# A nanobody against ribosomal protein bS20

A proline set within a helix is the most distinctive residue of this site, which otherwise mixes hydrophobic side chains with serines, glutamines, lysines and arginines. The target is bS20, a protein of the bacterial small ribosomal subunit, and the binder is a nanobody (VHH). Every structure and every shift in binding described here comes from computation, not measurement.

Target sequence: MAMHKSAKTRIRRNARRNVLNTARRSGTRTAIKKVDEAVKAGDYAAAMEALKNAQPEIQRSAGKGLLHKRTASRKISRLSARVKTLKK

Starting nanobody: QVQLVESGGGMVQPGGSLRLSCAASGFTIDDYYMSWVRRAPGKGPEWVSYIFVFTGYADYADSVKGRFTISRDNAKNTLYLQMNSLKPEDTALYYCARDAPWGAYDDFDIWGQGTQVTVSS

Residues are numbered sequentially along each chain, not by an antibody scheme. Each variant makes one change to the incumbent, the best design so far, and is compared with it.

In the starting model, the binder's CDR2 loop supplies most of the interface, laying Phe52, Phe54, Thr55 and Tyr57 against the target's helices. CDR1 adds Tyr33, along with salt bridges from Asp30 and Asp31 to target Lys84. CDR3 reaches target Leu66 through Tyr105.

## The aromatic residues of CDR2 and CDR1

F52Q, in CDR2, underperforms the starting design in silico by a wide margin. The binder's Phe52 rests against target Gln55, Ile76 and Ser80, whereas the glutamine variant cannot be placed reliably on the target. A flexible amide is probably a poor substitute for a flat, nonpolar ring beside an isoleucine.

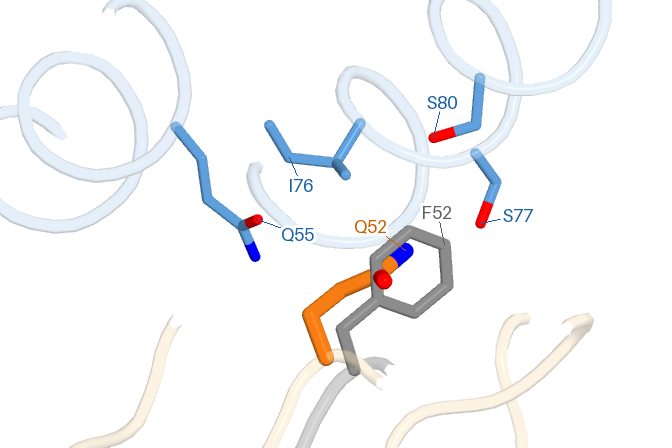
F52Q with target Gln55, Ile76, Ser77 and Ser80; in the close-ups the old side chain is gray, the new one orange and the target's residues blue. These views use one predicted model apiece and draw its polar contacts as dashes; the discussion ignores those that don't recur across predictions.

Y57N, in the same loop, is expected to give a much weaker binder. The binder's Tyr57 covers target Gln55, Pro56 and Gln59, and with asparagine no dependable binding mode emerges. Aromatic rings often stack well on proline, and the short amide likely lacks the reach and surface to do so.

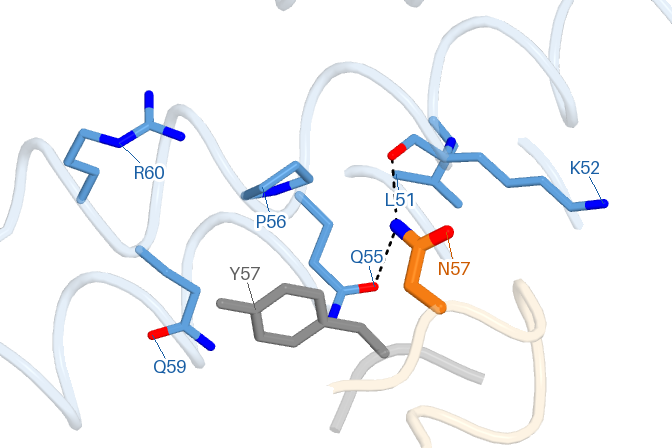
Y57N with target Leu51, Lys52, Gln55, Pro56, Gln59 and Arg60.

With F52M, the design underperforms badly in silico. Methionine keeps the hydrophobic character that suits target Ile76, yet the modelled complex is uncertain. This suggests that the shape and rigidity of phenylalanine matter as well as its lack of polarity.

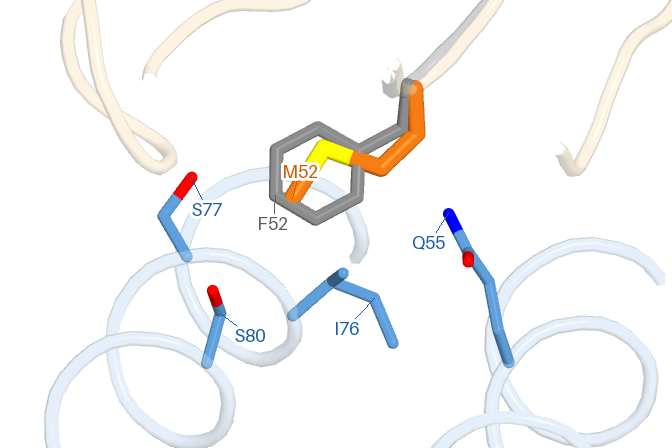
F52M, laid onto the earlier design's pose, with target Gln55, Ile76, Ser77 and Ser80.

The F52L variant is expected to be a weaker binder, though the drop is smaller than with glutamine or methionine. Compact, branched leucine may imitate part of the ring's fit between target Gln55 and Ile76, but there is no trustworthy pose to confirm it.

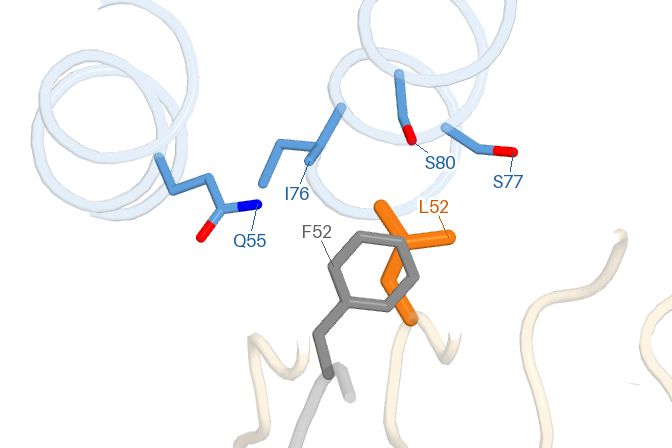
F52L with target Gln55, Ile76, Ser77 and Ser80.

Y57H underperforms the incumbent heavily in silico. Histidine retains a ring where the binder's tyrosine lies over target Pro56, but the variant finds no convincing placement. Both histidine and asparagine are smaller and more polar than tyrosine, so a broad aromatic face may be what this position needs.

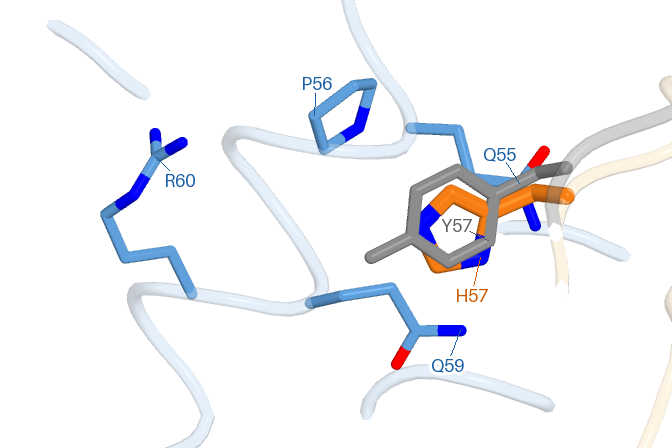
Y57H with target Gln55, Pro56, Gln59 and Arg60.

A far weaker binder is expected from F52N. The ring's contacts with target Gln55, Ile76 and Ser80 give way to an arrangement too doubtful to interpret. Asparagine is polar like glutamine and shorter still, so it presumably leaves the same surface poorly covered.

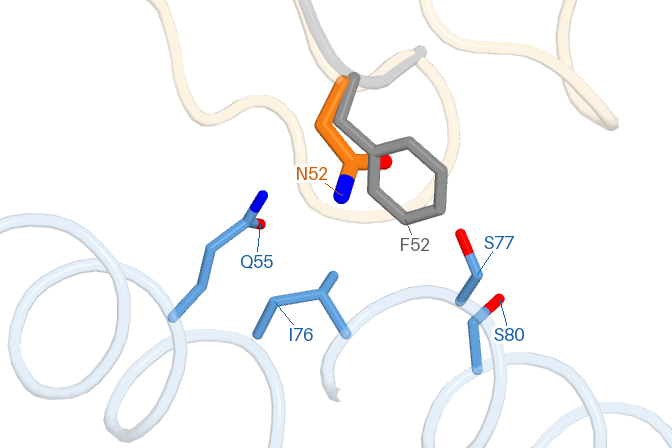
F52N, superimposed on the earlier design's pose, with target Gln55, Ile76, Ser77 and Ser80.

Y33D, in CDR1, greatly underperforms in silico. The binder's Tyr33 hydrogen-bonds to target Gln59 and leans on Ser73, while the aspartate variant has no well-defined docking. An acid might seem suited to so basic a protein, but these particular partners are neutral, and aspartate is probably too short to span them.

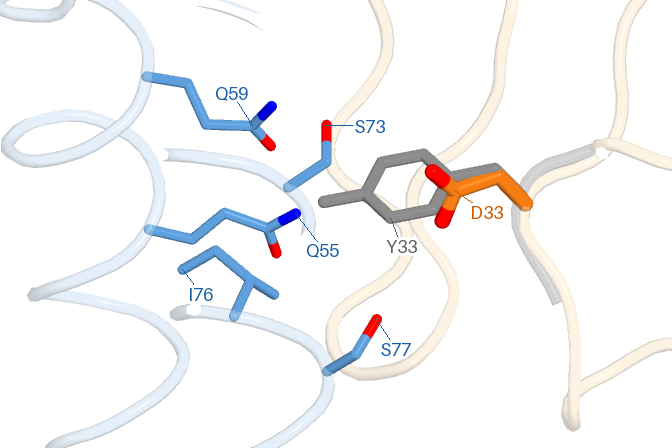
Y33D, laid onto the earlier design's pose, with target Gln55, Gln59, Ser73, Ile76 and Ser77.

## The surface around target Ser77 and Ser80

P101R, in CDR3, outperforms the starting design in silico. The binder's Pro101 only grazes target Arg74, whereas Arg101 makes a backbone hydrogen bond to target Ser77. Elsewhere, binder Tyr33 trades its hydrogen bond with target Gln59 for one to the backbone of Ser73, and the backbone of binder Tyr105 bonds to target Arg70.

Because the new residue binds through its main chain, the benefit may come from removing proline, which restricts the loop and has no amide hydrogen, more than from adding a charge. This variant becomes the incumbent.

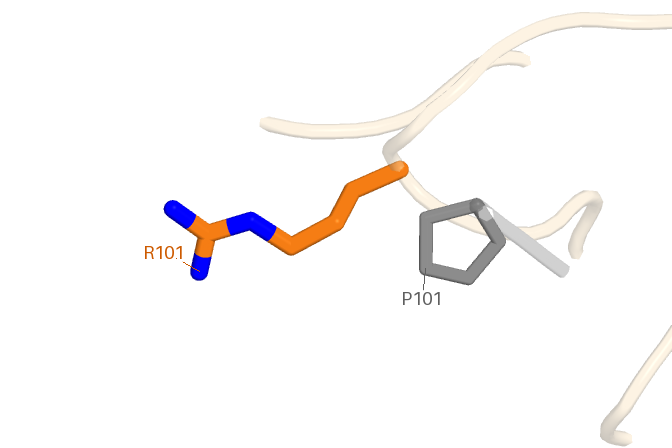
P101R, with no target residue close enough to be drawn.

F52W is expected to make a much weaker binder than the new incumbent. Tryptophan keeps an aromatic face at the CDR2 position that meets target Gln55, Ile76 and Ser80, but the binding geometry becomes unreliable. Its double ring may be too bulky. Together with the other replacements, it points to a space closely matched to phenylalanine.

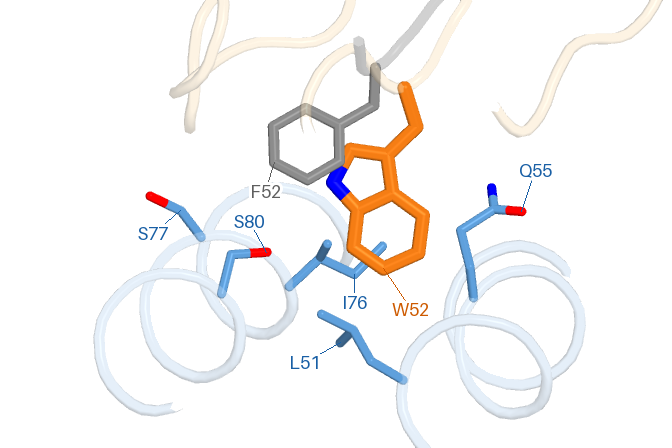
F52W with target Leu51, Gln55, Ile76, Ser77 and Ser80.

## The margins of the interface

D30E, in CDR1, performs about as well as the incumbent in silico. By this stage the binder's Asp30 only brushes target Lys84, and the longer glutamate makes similarly glancing contact with Lys84 and Lys87. At target Arg70, a salt bridge from binder Asp107 appears and the backbone bond from binder Tyr105 disappears. Either acid seems acceptable at this loose edge, and Asp30 stays.

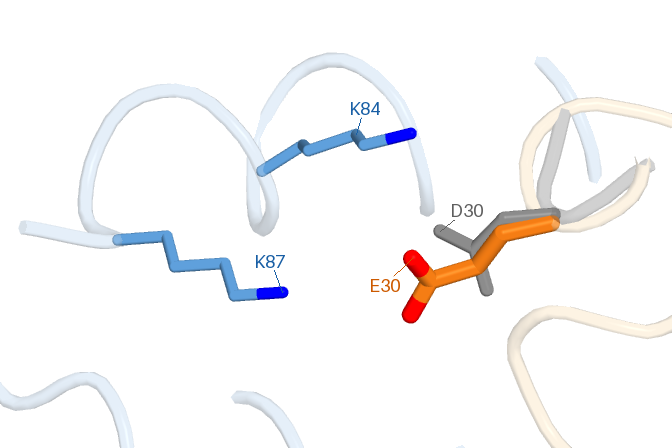
D30E with target Lys84 and Lys87.

V53A leaves the expected binding essentially unchanged. Although this CDR2 position lies between the binder's Phe52 and Phe54, neither valine nor alanine touches the target consistently, which may explain the tolerance. The backbone of binder Asp30 gains a hydrogen bond to target Lys84, and target Arg70 exchanges its bond with the backbone of binder Tyr105 for a salt bridge with binder Asp106. The change is not kept.

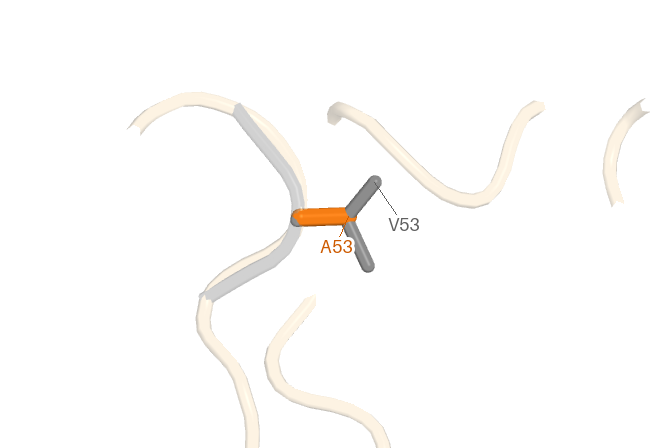
V53A, with no target residue near enough to appear.

D99S, in CDR3, is expected to yield a stronger binder. Neither aspartate nor serine has a lasting contact with the target, so direct interactions do not explain the result. The differences lie elsewhere: binder Phe52 now also meets target Ser77, binder Thr55 settles against target Lys52, and the backbone of binder Trp102 hydrogen-bonds to target Ser77. Binder Tyr105 gives up its contact with target Leu66 and its backbone bond to Arg70.

A small, neutral residue near the base of CDR3 may let the loop sit differently against the helix. The incumbent now carries both P101R and D99S.

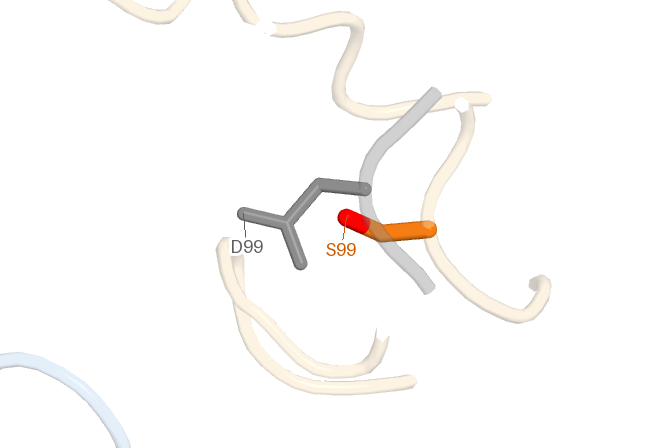
D99S, with no target residue within drawing distance.

## The CDR2 tip and the patch around target Leu51

T55K underperforms this incumbent severely in silico. The binder's Thr55 nestles against target Leu51 and Lys52 while hydrogen-bonding to Gln55, and the lysine variant yields no credible complex. Threonine offers a methyl and a hydroxyl in little space. Lysine probably crowds that space and brings a positive charge close to target Lys52.

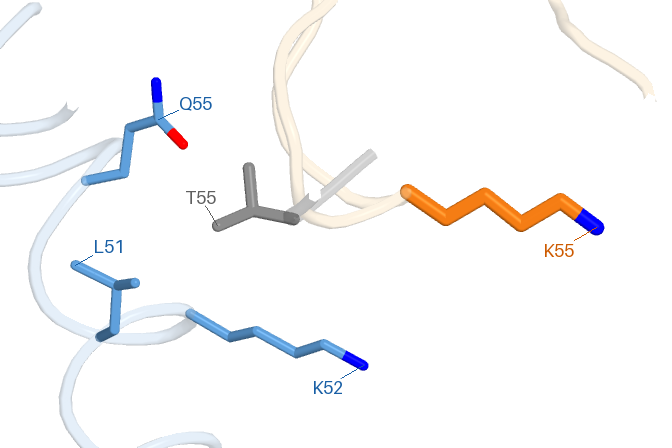
T55K, laid onto the earlier design's pose, with target Leu51, Lys52 and Gln55.

With F54Q, the nanobody is expected to be a far weaker binder. Its Phe54 lies among target Met48, Leu51, Ser80, Val83 and Lys84, whereas glutamine keeps only the packing against Met48 and forms a hydrogen bond to Ser80. Target Ser77 also loses its contact with binder Phe52 and its bonds to the backbones of binder Trp102 and Gly103, although binder Tyr105 regains target Leu66. The new hydrogen bond apparently cannot repay the loss of a ring in a largely hydrophobic patch.

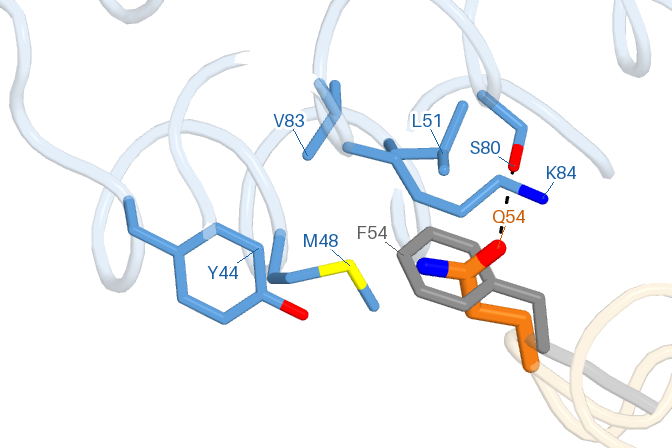
F54Q with target Tyr44, Met48, Leu51, Ser80, Val83 and Lys84.

## The helical face from target Lys69 to Ala81

W102P, in CDR3, underperforms by a large margin in silico. The binder's Trp102 lies across target Ser77 and Ala81 and bonds to Ser77 through its backbone, while proline scarcely reaches Ser77. Binder Gly103 and Phe52 also lose their hold on that serine, and binder Thr55 parts from target Lys52. Proline removes both the large ring and the backbone amide hydrogen while constraining the loop, and this variant cannot separate those effects.

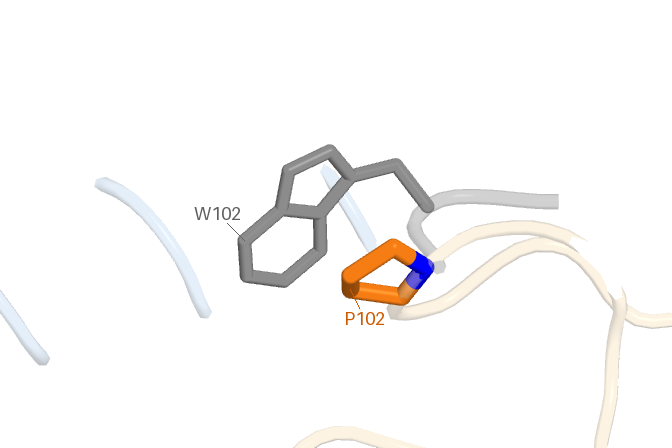
W102P, with the old binder laid onto the new pose and no target residue close enough to be drawn.

A104S, further along CDR3, comes out level with the incumbent in silico. The binder's Ala104 sits against target Arg70, and serine keeps that contact while adding a hydrogen bond to the arginine's backbone. The bond may only offset the cost of taking a hydroxyl out of water. Alanine is retained.

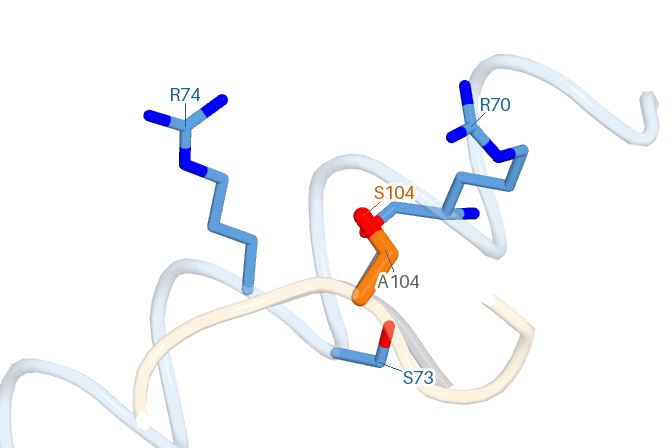
A104S with target Arg70, Ser73 and Arg74.

Y33N is expected to produce a much weaker binder. In the incumbent, this CDR1 tyrosine hydrogen-bonds to target Gln55 and to the backbone of Ser73, against which it also rests. With asparagine, the nanobody's placement is unresolved. Since the neutral amide fares poorly just as aspartate does, lost reach and ring surface are a likelier explanation than charge.

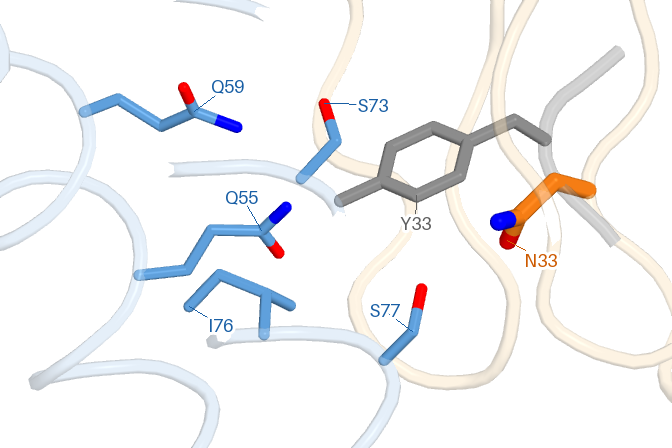
Y33N with target Gln55, Gln59, Ser73, Ile76 and Ser77.

The D59Q variant, altered in CDR2, is expected to bind about as strongly as the incumbent. The binder's Asp59 makes only marginal contact with target Lys69, and glutamine has no steady partner, so there is probably little to lose. Binder Asp30 gains a salt bridge to target Lys84 and binder Trp102 meets target Arg78, without clear benefit. The change is not carried forward.

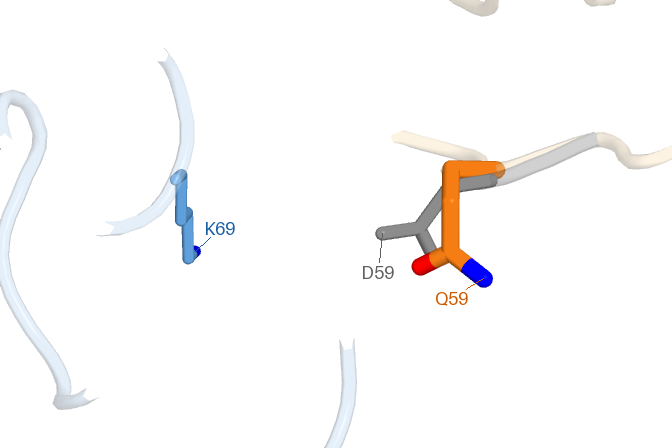
D59Q with target Lys69.

## The interface as a whole

The best design overall carries P101R and D99S, both in CDR3, and is expected to be a much stronger binder than the starting nanobody. Its interface is modelled with confidence.

Final nanobody: QVQLVESGGGMVQPGGSLRLSCAASGFTIDDYYMSWVRRAPGKGPEWVSYIFVFTGYADYADSVKGRFTISRDNAKNTLYLQMNSLKPEDTALYYCARSARWGAYDDFDIWGQGTQVTVSS

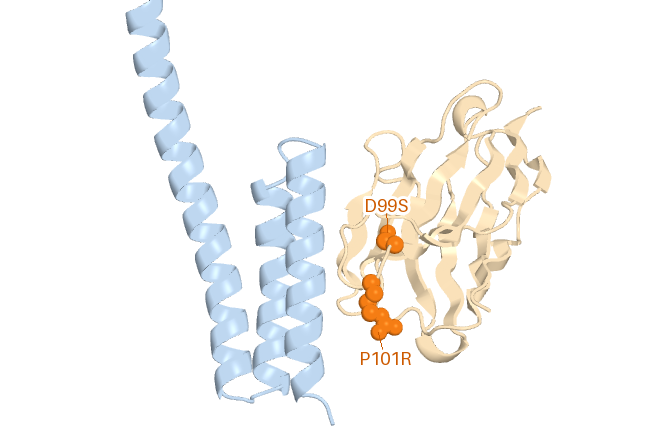
The final complex, with the target pale blue, the binder pale orange and the side chains that differ from the start as orange spheres.

The predictions favor a binder that presents closely fitting aromatic rings to these helices. They call for phenylalanine at binder position 52 against target Ile76, phenylalanine at 54 in the patch around target Met48, Leu51 and Val83, tyrosine at 57 over target Pro56, and tyrosine at 33 reaching target Gln55 and Ser73. At binder position 55, compact threonine is preferred to long, positive lysine.

In CDR3, they favor serine over aspartate at 99, arginine over proline at 101, and tryptophan over proline at 102, with the backbone of Trp102 and Gly103 free to bond to target Ser77. The final model also pairs binder Asp31 with target Lys84, binder Asp106 and Asp107 with target Arg70, and binder Tyr50 with target Gln59, though no variant tests those residues.

Binder positions 30, 53, 59 and 104 tolerate the changes tried, but extra polar contacts alone bring no clear predicted gain. What the predictions disfavor is shrinking the contacting rings or making them more polar, enlarging the ring at 52, and placing lysine at 55 or proline at 102.